Client: The target is a bacterial short chain dehydrogenase: MSETPVKSIAITGGASGLGRELALRYARAGWRVAIADRNDERGEATLRELQQTAADAHYQHLDVTDAGAIDAWRDALLSRWGQIDVLINNAGIASHGGVAESSLEDWAAVLDINLMGVVRGCRAFSQVMKQQGHGHIVNIASMAGLIHSPEMASYNASKAAVVALSETMLFELAPFGIGTTVVCPGFFQTNLAESTRSPDAGARDYVNKMLASSELSAADIADQVFSAVAANRFLLLPHKSYRNTFYWKRYLPTLYHRRMADYGIKLAARRQTITITQPQATDGVNE

My starting design is an 87-residue minibinder: MTLQETAELGAKAGKERGMTKEQMAEVLISLASEDPETVIEELREEVEARRAEGNEPATRASQAILEEFTNNDADEVVEIGEKVLKL

Structure prediction before any mutation:
Amino acid sequence: MSETPVKSIAITGGASGLGRELALRYARAGWRVAIADRNDERGEATLRELQQTAADAHYQHLDVTDAGAIDAWRDALLSRWGQIDVLINNAGIASHGGVAESSLEDWAAVLDINLMGVVRGCRAFSQVMKQQGHGHIVNIASMAGLIHSPEMASYNASKAAVVALSETMLFELAPFGIGTTVVCPGFFQTNLAESTRSPDAGARDYVNKMLASSELSAADIADQVFSAVAANRFLLLPHKSYRNTFYWKRYLPTLYHRRMADYGIKLAARRQTITITQPQATDGVNE
Amino acid sequence: MTLQETAELGAKAGKERGMTKEQMAEVLISLASEDPETVIEELREEVEARRAEGNEPATRASQAILEEFTNNDADEVVEIGEKVLKL
Repeated sequence: MSETPVKSIAITGGASGLGRELALRYARAGWRVAIADRNDERGEATLRELQQTAADAHYQHLDVTDAGAIDAWRDALLSRWGQIDVLINNAGIASHGGVAESSLEDWAAVLDINLMGVVRGCRAFSQVMKQQGHGHIVNIASMAGLIHSPEMASYNASKAAVVALSETMLFELAPFGIGTTVVCPGFFQTNLAESTRSPDAGARDYVNKMLASSELSAADIADQVFSAVAANRFLLLPHKSYRNTFYWKRYLPTLYHRRMADYGIKLAARRQTITITQPQATDGVNE
Repeated sequence: MTLQETAELGAKAGKERGMTKEQMAEVLISLASEDPETVIEELREEVEARRAEGNEPATRASQAILEEFTNNDADEVVEIGEKVLKL
């Protein structure tokens, strides 16, 4: 007779959006579910939802820029459950703006959360999973890490670095019985726009419009992630249209370059129109 | 040549570049929804670029895709791709 403990999952950014839907999906599968987030009101609300179906549920305030807090969170979950079967590094912030206009402070914030937050989670939990001899780490990247749209430089760079990290982990951790999945979604309905860093006053509204028009919900993506982890699949590209663009980039690079160059011209023209119609009274103070 | 034989040839050419049958099918379907004259023009440019690089596997793969569009209408290309995906 095998002893099969109830599986456990830890999710950063788990209070809302994709993180919440991931937590709910694993709760419905009867897992023990821990979420960490900066927003305690949303975190407590999601915790109450999880408690209806999860084998056990846990919420803790956590800023992924704090390595000590991540280590303490890991240790608390080990004390509570004895093992951690899956980690999902989902916490992140959006960014939008031209490379010439975006401040270095916005760059630093985006990198520290979207990249180093993932690094801190991977480091802390892979240590445990190597000792366990099993585990799975999921990194929520983006199609921005694979197809690099203009005017998203810091976001693209942070997510591309997460893709590179995930591939490194795939080869490094597999010998220890640890799986790795990197998820590259396109835009989907979420509250990501609330955290958007941009030099442009209208960027939050623009990001909201793109997110609202997405073909997939966060729940749809969470279902696909659940299946991908169960199948030990490394690369998950949920959005068909973005996935097709990535295949063009890989296999038809001349066509891809031509299409992306035309898109860059379109974006540049749209940006000039918005600037003309939204005059600013400030004296040139840059952020 | 049958639709299945054409699909298998395209998948083989894509496999030599590291493209799976499923990835090839999705590329064919995605381009079949576009204007066929534009797609054919772009694919000819792709083949020429890969040939100029001396990359024979990529040349064969892009040529196979081009031949699907020159030998078949959009509906036939979609049928080939969907059969491979088992939709």

How does it sit on the target?

Consultant: It lies against a mostly helical stretch running from target Arg243 to Arg259. All structures and effects on binding here come from computation, not experiment.

Binder Gly18 and Met19, in a loop, meet target Tyr251, while helix 2 runs along target Arg243, Asn244, Tyr247 and Trp248. Helix 3 covers target Leu252 through Leu255 and offers glutamates to target Arg258 and Arg259. From helix 4, binder Ile65 reaches target Leu252.

Client: What does the substitution E26K do in binder helix 2?

Consultant: Predicted affinity falls sharply. Binder Glu26 forms a salt bridge with target Arg243 and rests against target Tyr247. With lysine, the binder cannot be placed reliably. The likely cause is that an attractive charge pair becomes a repulsive one. The starting design remains the incumbent, the best so far.

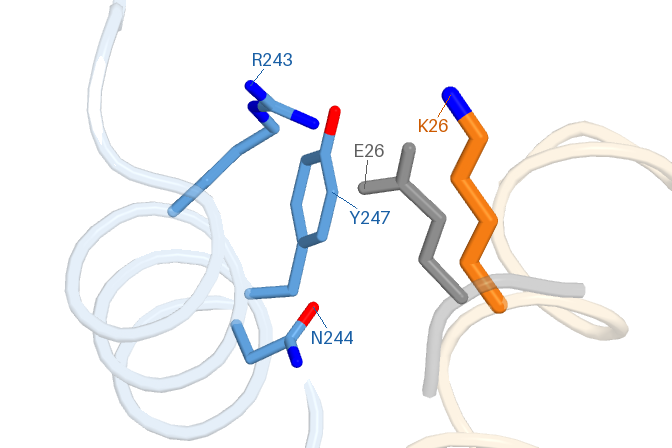
E26K is shown with the old side chain in gray, the new one in orange, and target Arg243, Asn244 and Tyr247 in blue. These views use one predicted model apiece and draw its polar contacts as dashes; a bond that most other predictions lack is treated as absent in the text.

Client: And E34R, in the loop after helix 2?

Consultant: Predicted affinity is essentially unchanged, so the incumbent stays. Binder Glu34 has a salt bridge to target Arg259, and arginine instead puts like charges close together. That would normally be unfavorable, which suggests this bridge contributes little overall.

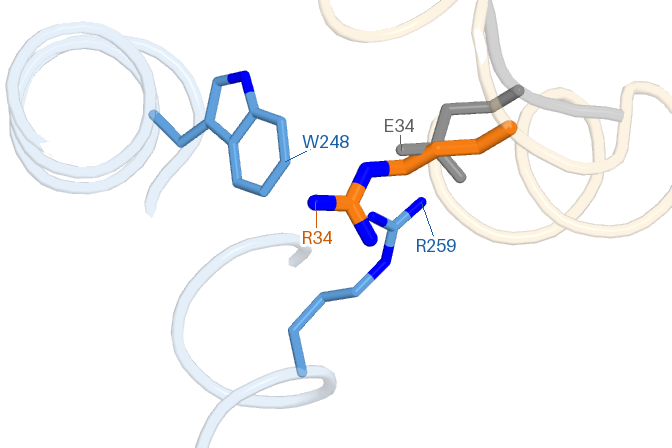
E34R is shown with target Trp248 and Arg259.

Client: How does V27W fare, in helix 2?

Consultant: It is expected to reduce affinity greatly and is dropped. Binder Val27 sits against target Tyr247, whereas the tryptophan candidate has no dependable bound arrangement. The large indole probably cannot fit where this helix approaches the target's aromatic rings.

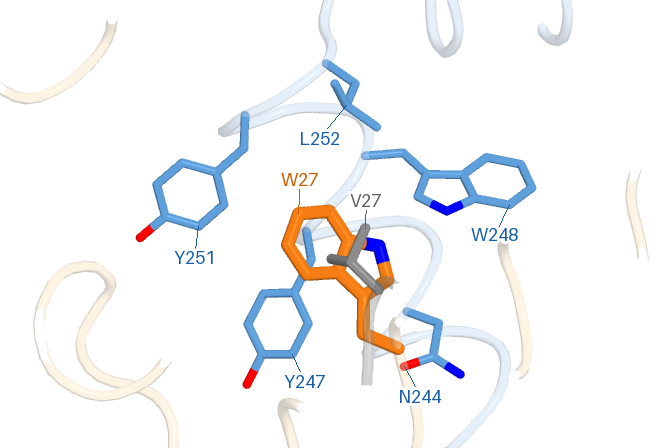
V27W is shown with target Asn244, Tyr247, Trp248, Tyr251 and Leu252.

Client: What about P36H, early in helix 3?

Consultant: Predicted affinity increases, and this candidate becomes the incumbent. Neither proline nor histidine keeps a contact with the target. Elsewhere, binder Ser30 now nestles against target Trp248, while binder Val27 loses its contact with target Tyr247. Replacing a rigid proline may let the helices settle differently, though that is an inference.

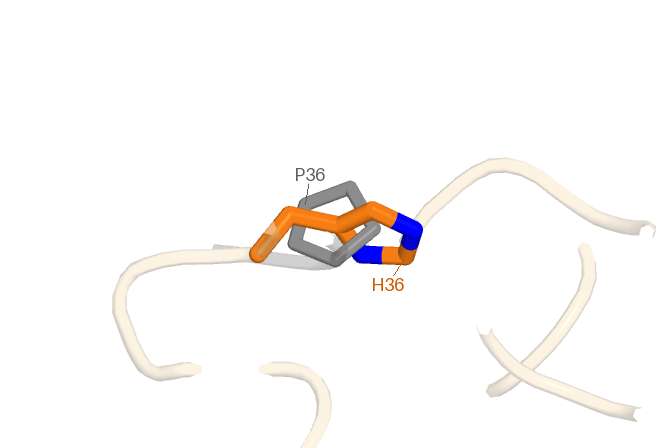
P36H is shown with no target residue near enough to draw.

Client: What happens with E46M, further along helix 3?

Consultant: There is a large decrease in predicted affinity, so glutamate stays. Binder Glu46 lies against target Leu252, Pro253 and Thr254, and hydrogen bonds to the backbone of target Thr254 and Leu255. Methionine yields no trustworthy placement. A carboxylate suits the exposed backbone NH groups at the beginning of a helix, and methionine presumably cannot fill that capping role.

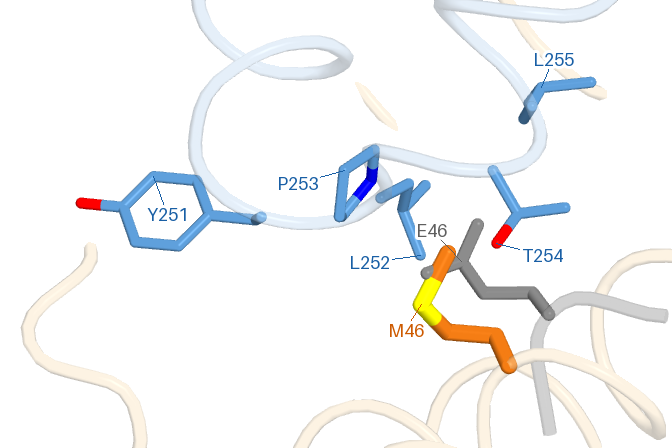
E46M is shown with target Tyr251, Leu252, Pro253, Thr254 and Leu255.

Client: And E46W at the same position?

Consultant: Predicted affinity falls steeply, and the incumbent stands. Again the binder's position is uncertain. Tryptophan offers more nonpolar surface but cannot accept glutamate's hydrogen bonds, so lost capping could explain both results, with bulk a possible further problem here.

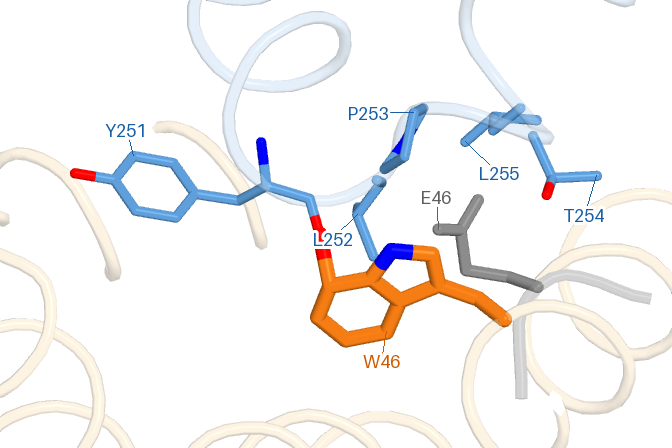
E46W is shown with target Tyr251, Leu252, Pro253, Thr254 and Leu255.

Client: What does E67L do in helix 4?

Consultant: It is expected to enhance affinity and joins P36H in the incumbent. Neither side chain consistently touches the target, so the contacts do not explain the gain. Leucine generally favors helices, but any benefit to the binder's fold is conjecture.

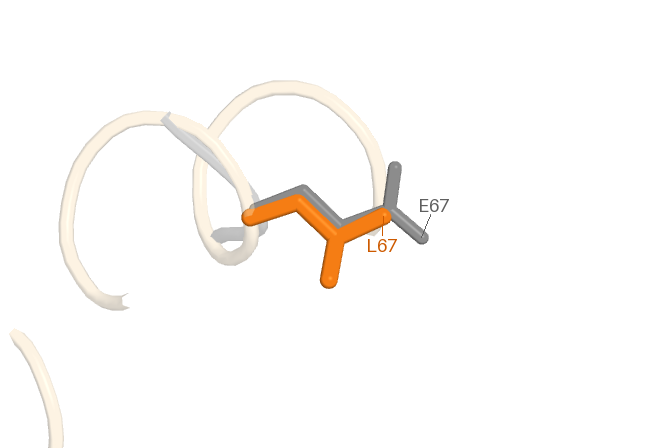
E67L is shown with no target residue close enough to include.

Client: How about E34L, back in the loop?

Consultant: Predicted affinity rises, and the substitution is carried forward. In the incumbent, binder Glu34 leans against target Trp248 and Arg259 and forms a salt bridge with the latter. Leucine gives up the bridge but still touches both. A nonpolar side chain may better suit the indole and the arginine's hydrocarbon stem. Together with the neutral E34R result, this suggests that negative charge is dispensable here.

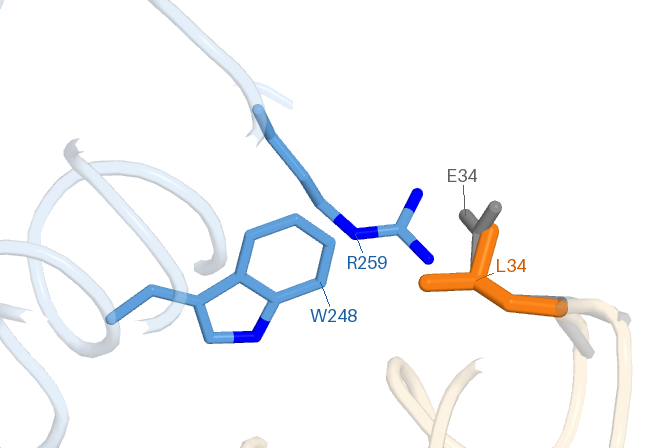
E34L is shown with target Trp248 and Arg259.

Client: And E68A, in helix 4?

Consultant: Predicted affinity increases, making this the new incumbent. Binder position 68 has no lasting target contact before or after. However, binder Ile65 regains the contact with target Leu252 that it has in the starting design. A small, helix-favoring alanine may help helix 4 settle toward that leucine.

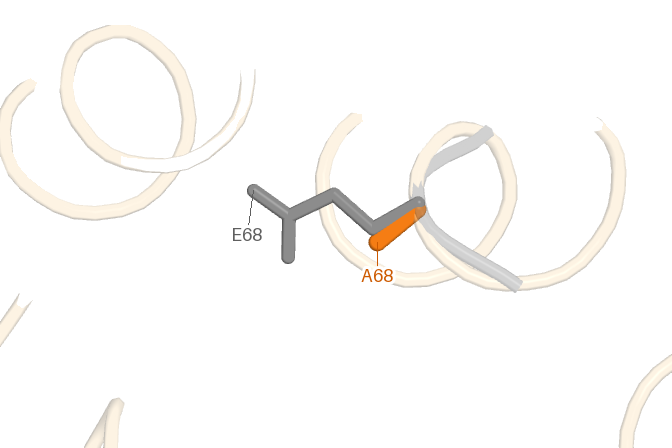
E68A is shown with no target residue within drawing distance.

Client: What comes of R17H, in helix 1?

Consultant: Predicted affinity holds about level, and arginine stays. In the incumbent, binder Arg17 lies against target Tyr251, while histidine only grazes the ring. That contact appears to add little.

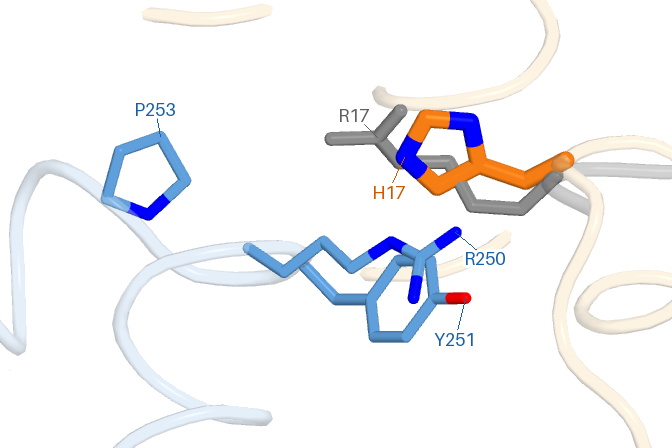
R17H is shown with target Arg250, Tyr251 and Pro253.

Client: What does E46M do on the current incumbent?

Consultant: Predicted affinity decreases greatly, and the candidate is set aside. This time there is a bound arrangement to inspect. Methionine touches target Leu252, Pro253 and Thr254 but lacks glutamate's hydrogen bonds to the backbone of target Thr254 and Leu255.

Binder Gly18 also loses its hydrogen bond to target Tyr251, and binder Leu43 and Arg50 part from target Leu252 and Pro253, respectively. Binder Leu31 gains contact with target Leu252, and binder Glu42 forms a salt bridge with target Arg258, but these do not compensate. I infer that filling this site is insufficient, and that the glutamate's hydrogen bonds help align the wider interface.

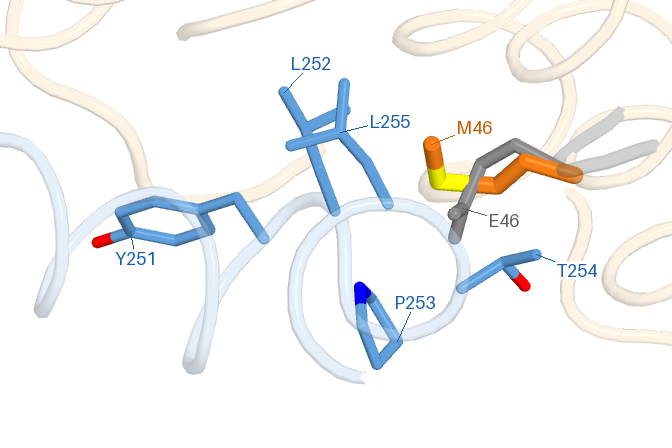
E46M is shown with the old binder laid onto the new pose, beside target Tyr251, Leu252, Pro253, Thr254 and Leu255.

Client: And H36Q, in helix 3?

Consultant: No appreciable change in affinity is predicted, so histidine is retained. Neither residue engages the target steadily. Since glutamine does about as well, the earlier gain may owe more to removing proline than to adding histidine.

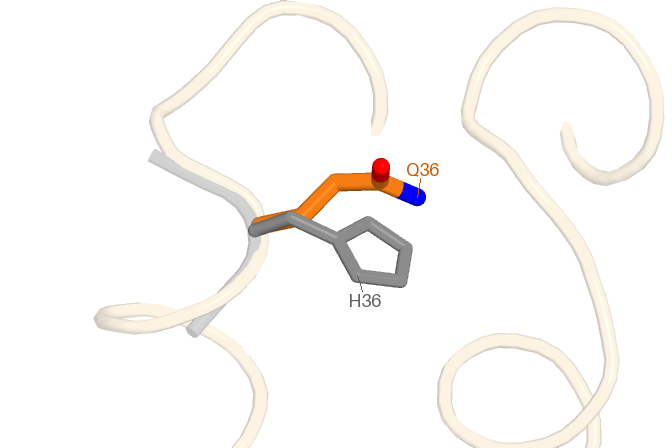
H36Q is shown with no target residue near enough to draw.

Client: How does M19D fare, in the loop after helix 1?

Consultant: It is expected to reduce affinity severely, so methionine stays. Binder Met19 rests on target Tyr251, whereas aspartate holds no stable contact and the binder shifts. Binder Arg17 and Gly18 lose their interactions with that tyrosine, and binder Thr20 and Met24 meet it instead. Binder Gln23 gains a hydrogen bond to target Arg250. A short, charged side chain is probably a poor replacement for methionine's flexible nonpolar surface against an aromatic ring.

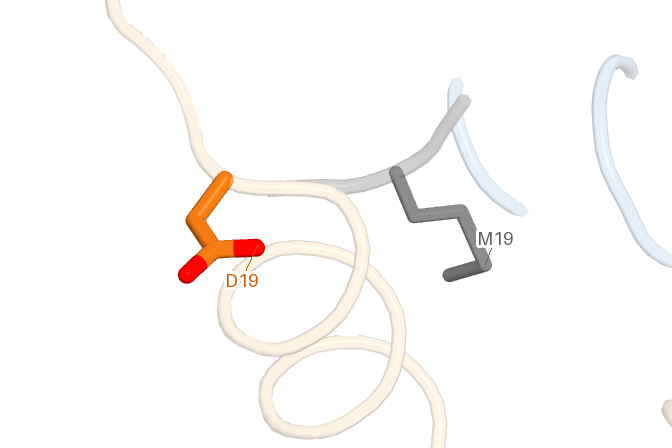
M19D is shown with the old binder laid onto the new pose and no target residue close enough to draw.

Client: What about S33A, in helix 2?

Consultant: Predicted affinity stays much the same, and serine is kept. Neither side chain maintains contact with the target, which is consistent with the hydroxyl mattering little.

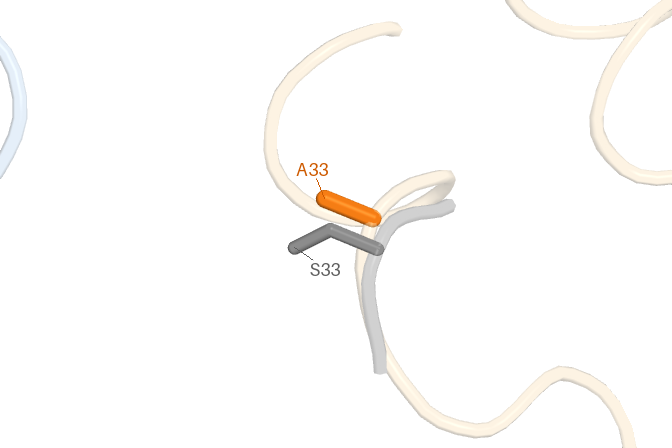
S33A is shown with no target residue within drawing distance.

Client: And R17Y, in helix 1?

Consultant: This leaves predicted affinity roughly where it is, and the incumbent stands. Tyrosine contacts target Tyr251, as binder Arg17 does, with no evident advantage from pairing two rings. Arginine, histidine and tyrosine fare alike, so the position seems tolerant.

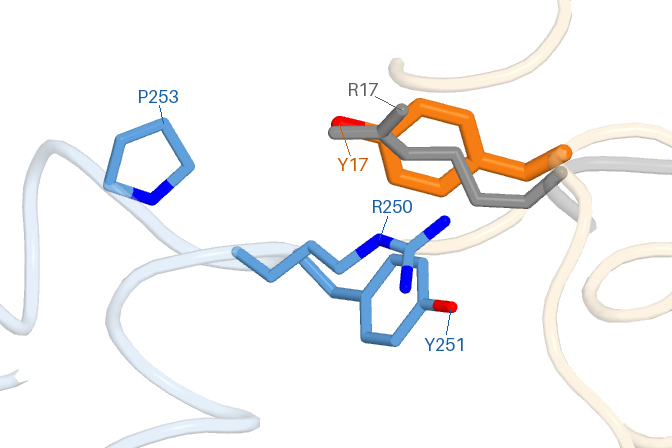
R17Y is shown with target Arg250, Tyr251 and Pro253.

Client: What does L31Y do in helix 2?

Consultant: Predicted affinity falls a long way, so leucine is kept. In the incumbent, binder Leu31 fits against target Trp248 and Leu255. With tyrosine, no convincing complex emerges. Its longer, rigid side chain may crowd this nonpolar patch or bury a hydroxyl without a partner.

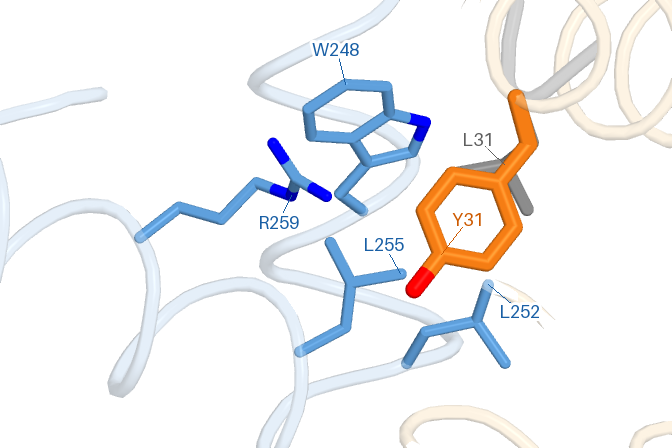
L31Y is shown with target Trp248, Leu252, Leu255 and Arg259.

Client: Which candidate ranks highest overall?

Consultant: The one carrying E34L, P36H, E67L and E68A: MTLQETAELGAKAGKERGMTKEQMAEVLISLASLDHETVIEELREEVEARRAEGNEPATRASQAILLAFTNNDADEVVEIGEKVLKL

Its predicted affinity is far above that of the starting design, and its interface is modelled with confidence. Among the substituted residues, only Leu34 steadily touches the target, here at Trp248 alone. The others presumably act indirectly.

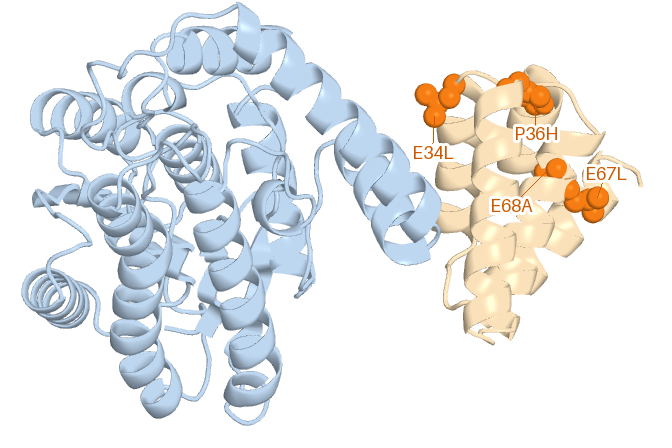
The whole complex is shown with the target in pale blue, the binder in pale orange, and the E34L, P36H, E67L and E68A side chains as orange spheres.

Client: So what does this target want from a binder?

Consultant: The predictions favor well-placed carboxylates around a closely fitted nonpolar patch. They favor glutamate at binder position 46, for the backbone of target Thr254 and Leu255, and at position 26, for target Arg243. Binder Glu41, Glu42 and Glu45 also pair with target Arg258 or Arg259, though no candidate tests them. Likewise untested are the hydrogen bonds from binder Gly18 and Gln23 to target Tyr251, and from binder Ser30 to target Trp248.

For the nonpolar surface, they favor medium-sized hydrophobic side chains: binder Met19 against target Tyr251, and binder Leu31 and Leu34 against target Trp248. Away from the interface, they prefer histidine or glutamine to proline at binder position 36, leucine at 67 and alanine at 68, while 17 and 33 tolerate the substitutions tried.

They argue against reversing the charge at binder position 26, putting aspartate at 19, placing bulky aromatics at 27 or 31, and trading the hydrogen bonds of Glu46 for hydrophobic contact.